Q: The target is a DUF4286 family protein from Gammaproteobacteria.

Target sequence: MKSGKKTQTAYLIAFTNPLPGKEDEYNQWYDKVHLKEVVAIDGFISGRRFKLAPHQMGGAEHQYRYMVMYEVESGKSKTIIEKLVATMPGMRIDPVVDLAESPNFLVESIGDRYLK

Starting minibinder: NKIKKVKKIIAALKKNLKALFRYFIMNVYIILNSDLDDDDDDDDDDDEKKKKKKKKKKIIKKLVKLFKKWFKKVKKYIKESEKELKKLEEKAQ

Computed backbone of the complex, before any changes:
């Protein structure tokens, strides 16, 4: 019986950039306000921000400087997305994010974690 | 050169404005199709269905306000950048 998804993990991953000239405001808003407000939404477990490392495979010019990874409840992708959109109007949303190319992905684990 | 940099900023802001509209439409679509308005509810109480529809409408109204504010601010950034470009072009001539 695999009704329990306690061993399953899921994440909402988003790549973003600040608007031109708004990077300091974007980081302050994200760090001080936005991360906490998103994690407080039912179905979100934790969240962490990342900056792309200076070296990448392939050598291609990087389009994004920042990423956020939210751990979310597994198997509830539709509900997670709906709650995020429904909650957003009550959140503090500063207009400092470049939404033109802000891909986001909700991912579910498949199989067990392989340990070295 | 400074003129080339400002032109790139204006192009990026205009692209962002188009993205804001698409993002707004997608958010409205998500709310309209959300489980907040579950039509498969076996409850025959029409008042409960009216409450859910009213809740969705309230959320959509708030989304409209949010995105209008964003549109205004991005348009303001574009206008400011276009003024800067005009000044730089006049100095170059």
């Amino acid at each position: 019986m695999k009704s329990g998804k306690k061993t399953q993990t899921a994440y909402l991953i988003a790549f973003t950039n600040p608007l031109p000239g708004k990077e300091d405001e974007y980081n302050q808003w994200y760090d001080k306000v936005h991360l906490k407000e998103v994690v407080a939404i039912d179905g979100f477990i934790s969240g962490r921000r990342f900056k792309l490392a200076p070296h990448q495979m392939g050598g291609a010019e990087h389009q994004y400087r920042y990423m956020v990874m939210y751990e979310v409840e597994s198997g509830k992708s539709k509900t997670i997305i709906e709650k995020l959109v429904a909650t957003m109007p009550g959140m503090r949303i500063d207009p400092v994010v470049d939404l033109a190319e802000s891909p986001n992905f909700l991912v579910e684990s498949i199989g067990d974690r392989y340990l070295k | 050169n400074k003129i080339k940099k400002v032109k790139k900023i204006i192009a990026a802001l205009k692209k962002n404005l188009k993205a804001l509209f698409r993002y707004f439409i997608m958010n409205v679509y998500i709310i309209l199709n959300s489980d907040l308005d579950d039509d498969d509810d076996d409850d025959d109480d029409d008042d409960e269905k009216k409450k859910k529809k009213k809740k969705k409408k309230k959320i959509i109204k708030k989304l409209v306000k949010l995105f209008k504010k964003w549109f205004k601010k991005v348009k303001k950034y574009i206008k400011e950048s276009e003024k800067e470009l005009k000044k730089l072009e006049e100095k170059a001539q």

A: All structures and outcomes here are computed predictions, with nothing measured in a lab.

Q: The first trial is K73Y, in the binder's second helix, where Lys73 rests against target Pro95. What happens?

A: The modelled interaction gets stronger, and this becomes the parent. Tyr73 keeps Pro95 and adds packing and a hydrogen bond with target Lys22, probably because its ring and hydroxyl can serve both neighbours.

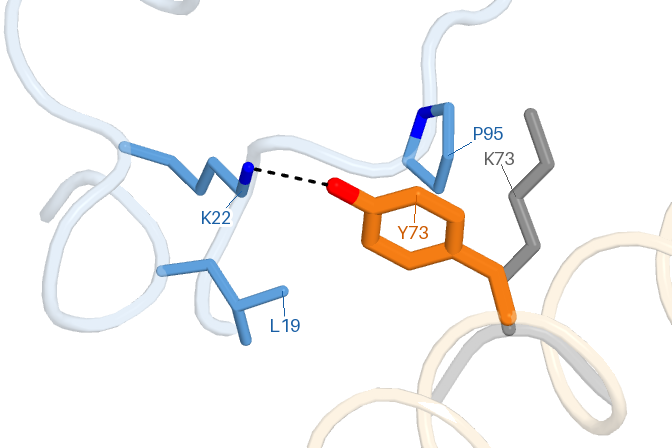
K73Y near target Leu19, Lys22 and Pro95, with the old side chain gray, the new one orange and target residues blue. Each close-up shows one of several predicted models, with close polar atoms joined by dashes; the description keeps to bonds found in a majority of the models.

Q: What about A12W with S34N? Ala12, in the first helix, grazes target Pro20, and Ser34, in the connecting loop, meets target Glu82.

A: The pair is predicted to be severely damaging, with no reliable bound arrangement. Tryptophan may be too bulky here, but either edit could be responsible.

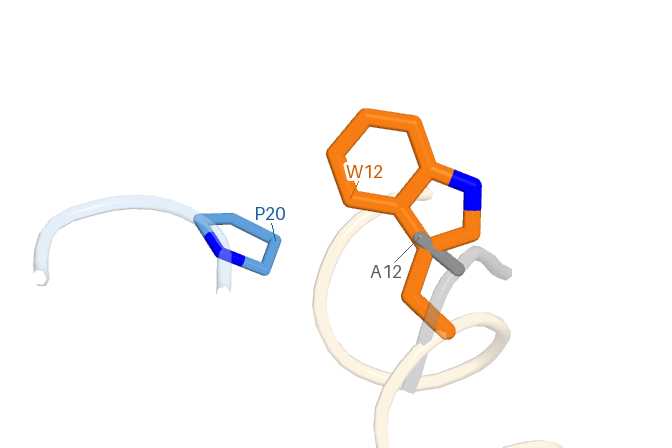
A12W beside target Pro20.

Q: And S34N with L63V? Leu63, in the second helix, contacts target Pro89.

A: This is a far poorer predicted binder, again without a trustworthy placement. S34N is common to both losses, though the shorter valine might also leave a gap.

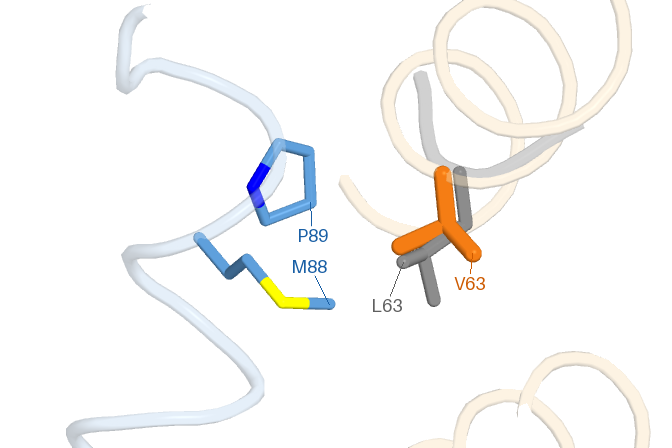
L63V laid onto the parent's pose, near target Met88 and Pro89.

Q: Next come I31Y and W70E. First-helix Ile31 touches target Val85 and Ala86, while second-helix Trp70 covers target Ile93, Pro95, Val97 and Leu99.

A: The variant is far inferior by the score, and its position is uncertain. A charge on that hydrophobic patch is plausibly costly, but Tyr31 may contribute.

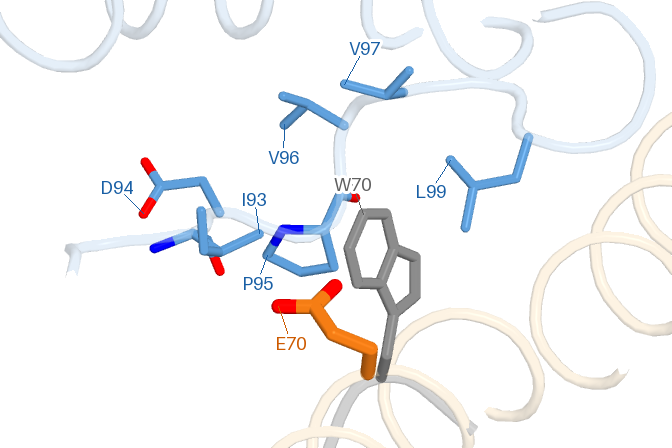
W70E laid onto the parent's pose, among target Ile93, Pro95, Val97 and Leu99.

Q: What does L13Q do? Leu13, in the first helix, lies against target Leu19.

A: The modelled interaction gets much weaker. Gln13 still reaches Leu19, but binder Asn16 loses its hydrogen bond to target Asp98. A polar amide probably suits this greasy contact less than leucine.

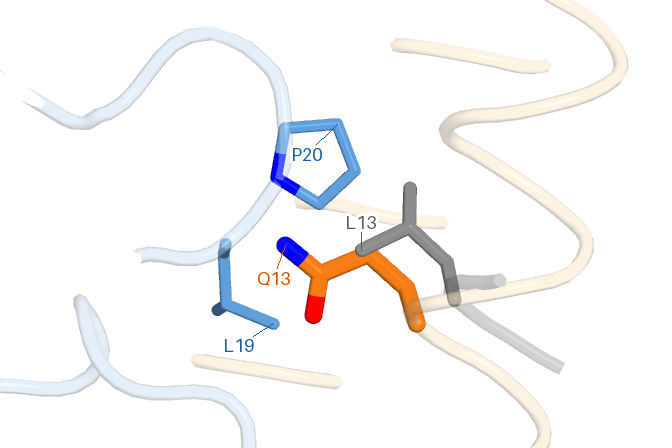
L13Q beside target Leu19 and Pro20.

Q: How about D35R and L36Y in the loop? Asp35 brushes target Lys78 and Glu82, and Leu36 brushes Glu82 and Ala86.

A: Expect a much weaker binder. Arg35 stays marginal, and Tyr36 only skims target Lys83. A positive charge near Lys78 may hurt, but such faint contacts hardly explain so large a drop.

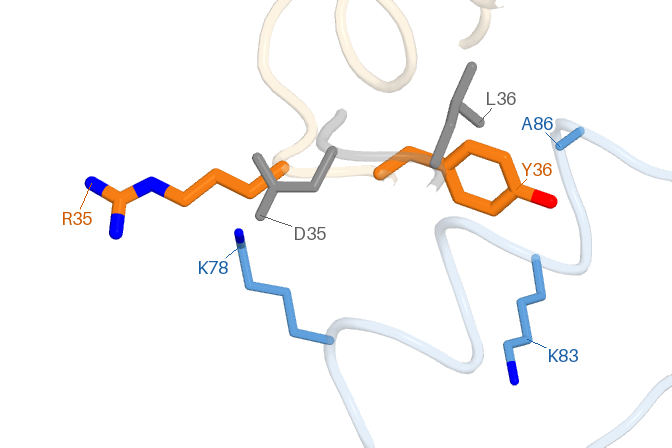
L36Y and D35R near target Lys78, Lys83 and Ala86.

Q: Suppose D35I replaces that aspartate, alongside K15R. Lys15, in the first helix, forms a salt bridge with target Glu101.

A: That is a poorer predicted binder. Arg15 loses the bridge and only grazes target Asp98 and Ala100, while Ile35 finds no lasting partner. Either could matter.

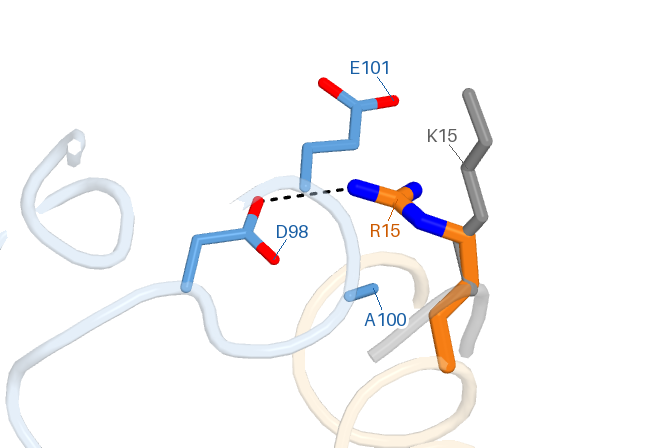
K15R near target Asp98, Ala100 and Glu101.

Q: And L13Y with A19P, both in the first helix? Leu13 touches target Leu19, and Ala19 sits against target Leu99 and Ala100.

A: Together they are predicted to be very damaging. Tyr13 retains Leu19, but Pro19 and neighbouring binder Leu20 both lose Leu99. Proline may distort the helix, although its effect is not isolated.

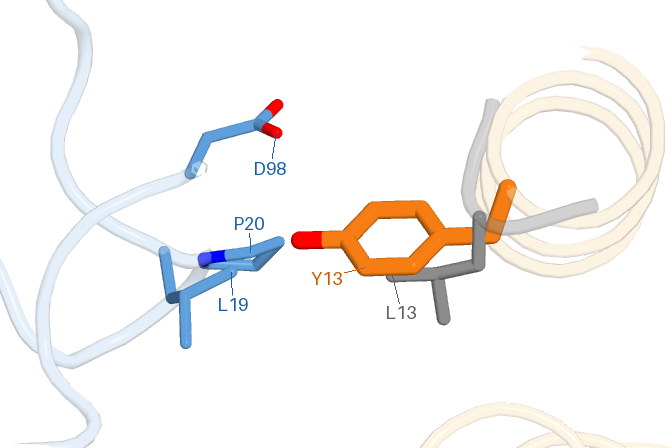
L13Y near target Leu19, Pro20 and Asp98, with the old binder laid onto the new pose.

Q: What does D35I do alone, given Asp35's light contact with target Lys78 and Glu82?

A: The modelled interaction gets weaker, even though Ile35 contacts Lys78 and its backbone hydrogen-bonds to Glu82. An acid may fit better beside the lysine. The earlier loss therefore need not have come from K15R.

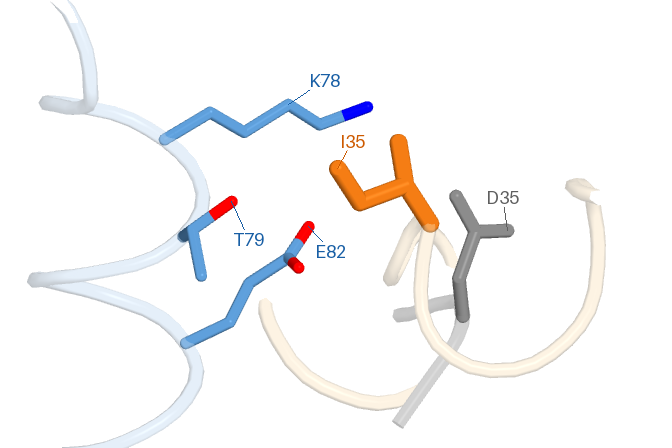
D35I near target Lys78, Thr79 and Glu82.

Q: Now L63H comes with Y73K. Leu63 touches target Pro89, and Tyr73 holds target Lys22 and Pro95.

A: This is expected to be a stronger binder, and it becomes the parent. Lys73 keeps only Pro95, while His63 nestles against target Val85, Met88 and Pro89 and hydrogen-bonds to Val85's backbone. With Lys73 restored, only L63H differs from the start, so it earns the credit, probably by combining packing with a polar anchor.

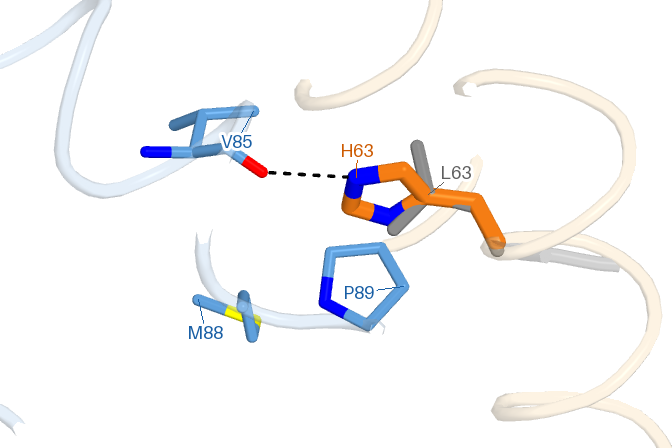
L63H among target Val85, Met88 and Pro89.

Q: What of I30S with Y77M? First-helix Ile30 contacts target Glu82 and Val85, and second-helix Tyr77 contacts target Leu19 and Lys22.

A: The result is far inferior by the score. Ser30 scarcely reaches Val85, and Met77 shifts to target Pro95. Lost packing at either end of the interface could explain it.

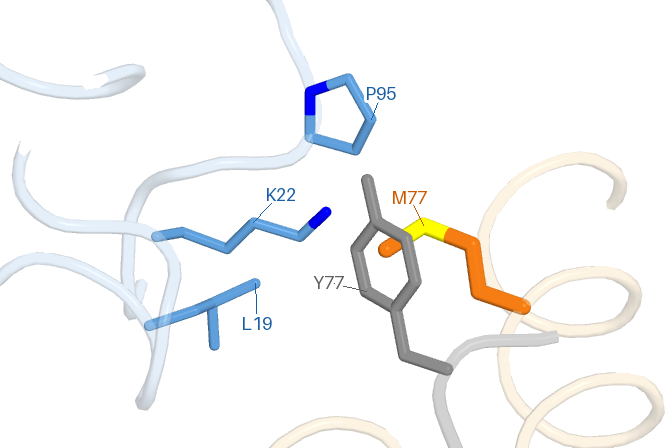
Y77M near target Leu19, Lys22 and Pro95.

Q: And H63F with W70I? His63 has its bond to target Val85, and Trp70 spans target Ile93, Pro95, Val97 and Leu99.

A: The modelled interaction gets much weaker. Phe63 preserves the packing but cannot make the hydrogen bond, and Ile70 reaches only Ile93 and Pro95. Both losses may count.

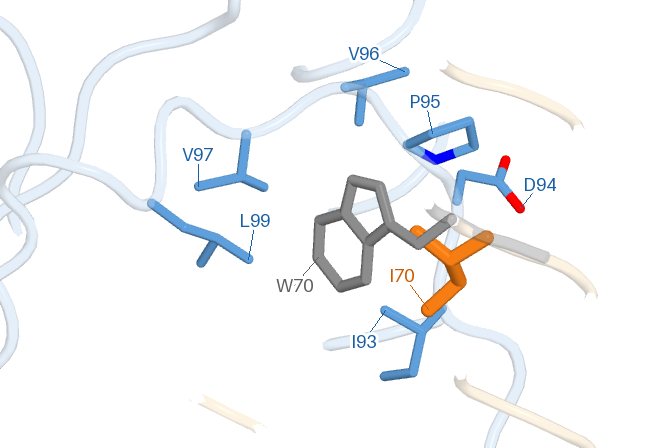
W70I among target Ile93, Pro95, Val97 and Leu99.

Q: How does L66F fare? Leu66, in the second helix, lies on target Met88 and Ile93.

A: It is predicted to be tolerated, with little change, and the parent stays. Phe66 adds target Pro89, but losses elsewhere, including binder His63's contact with Met88, may offset that.

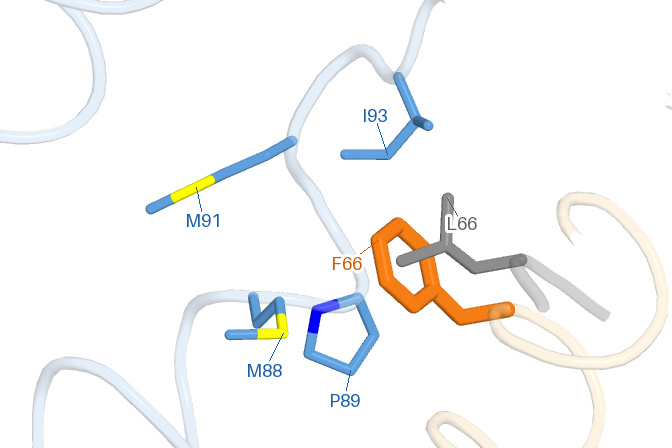
L66F near target Met88, Pro89, Met91 and Ile93.

Q: What about D35K and Y77W? In this parent, Asp35 forms a salt bridge with target Lys78, and Tyr77 touches target Leu19 and Lys22.

A: They give a poorer predicted binder. Trp77 keeps both partners, whereas Lys35 loses the bridge and merely brushes target Glu82. Charge reversal is a likely cause, though not separated from Y77W.

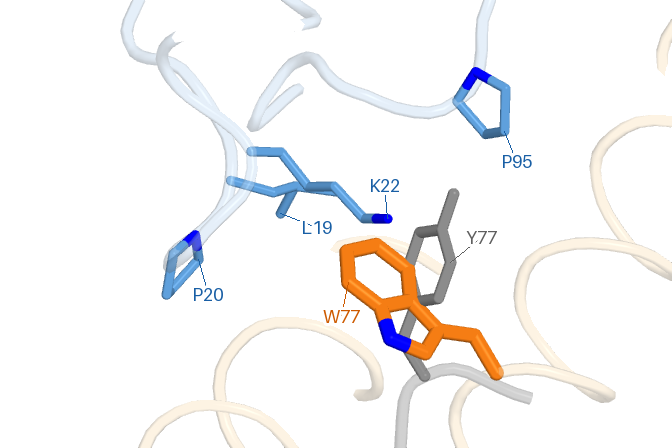
Y77W near target Leu19, Pro20, Lys22 and Pro95.

Q: Suppose L66F is paired with W70Y. Leu66 meets target Met88 and Ile93, and Trp70 covers Ile93, Pro95, Val97 and Leu99.

A: The pair is predicted to be advantageous and is carried forward. Phe66 again adds Pro89, and Tyr70 gives up only Val97. Binder Lys69 and Lys73 now reach Ile93, with Lys73 hydrogen-bonding to its backbone. Since L66F alone changed little, W70Y makes the difference, at least beside Phe66. Its smaller ring may let the helix settle closer.

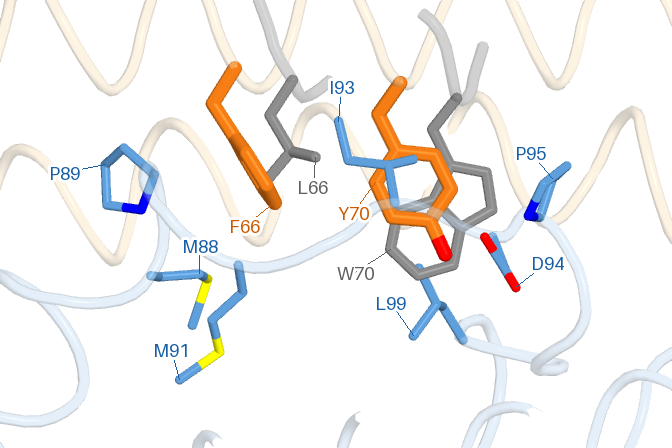
W70Y and L66F near target Met88, Pro89, Ile93, Pro95 and Leu99.

Q: And K5T with K83A? These binder lysines, one in each helix, have no lasting target contact.

A: The modelled interaction is essentially unchanged, so the parent stays. Neither new residue engages the target, which probably explains the indifference.

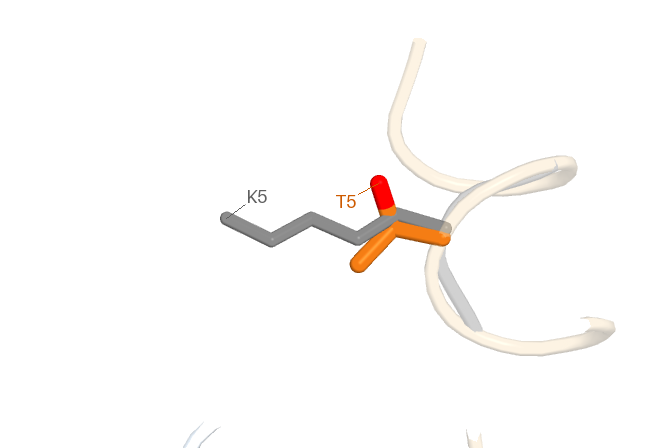
K5T, with no target residue close enough to draw.

Q: Which design comes out best overall?

A: The one carrying L63H, L66F and W70Y. It is a far better predicted binder than the start, with a confidently modelled interface.

Final sequence: NKIKKVKKIIAALKKNLKALFRYFIMNVYIILNSDLDDDDDDDDDDDEKKKKKKKKKKIIKKHVKFFKKYFKKVKKYIKESEKELKKLEEKAQ

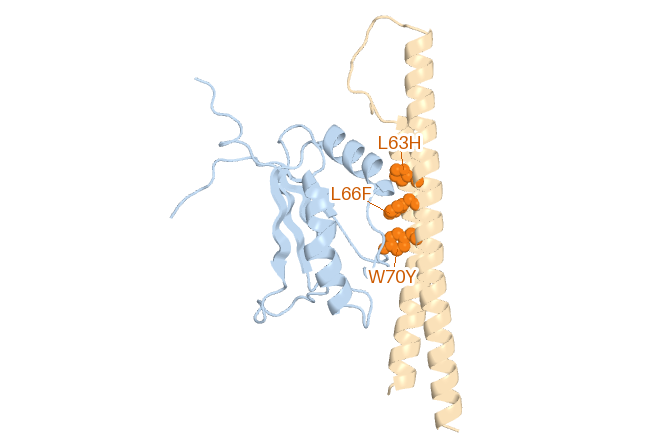
The final complex, with the target pale blue, the binder pale orange and side chains that differ from the start as orange spheres.

Q: So what does this target want from a binder?

A: The predictions favor hydrophobic cover with a few hydrogen bonds to the target's backbone. On the binder's second helix, that means histidine at 63 bonding to target Val85, leucine or phenylalanine at 66 over Met88 and Ile93, and an aromatic at 70 across Ile93, Pro95 and Leu99, preferably tyrosine alongside Phe66. Position 73 can use lysine or tyrosine.

On the first helix and loop, they favor leucine at 13 against target Leu19 and aspartate at 35 near target Lys78. The best design also keeps binder Asn16 bonded to the backbone of target Val97 and Leu99, Ala19 on Leu99, Ile30 and Ile31 on Val85, and Tyr77 on Lys22.

Avoid glutamine at 13 and isoleucine at 35, each predicted to be damaging alone. On the less certain evidence of paired edits, also avoid a positive charge at 35, proline at 19, tryptophan at 12, asparagine at 34, serine at 30 and a non-aromatic residue at 70.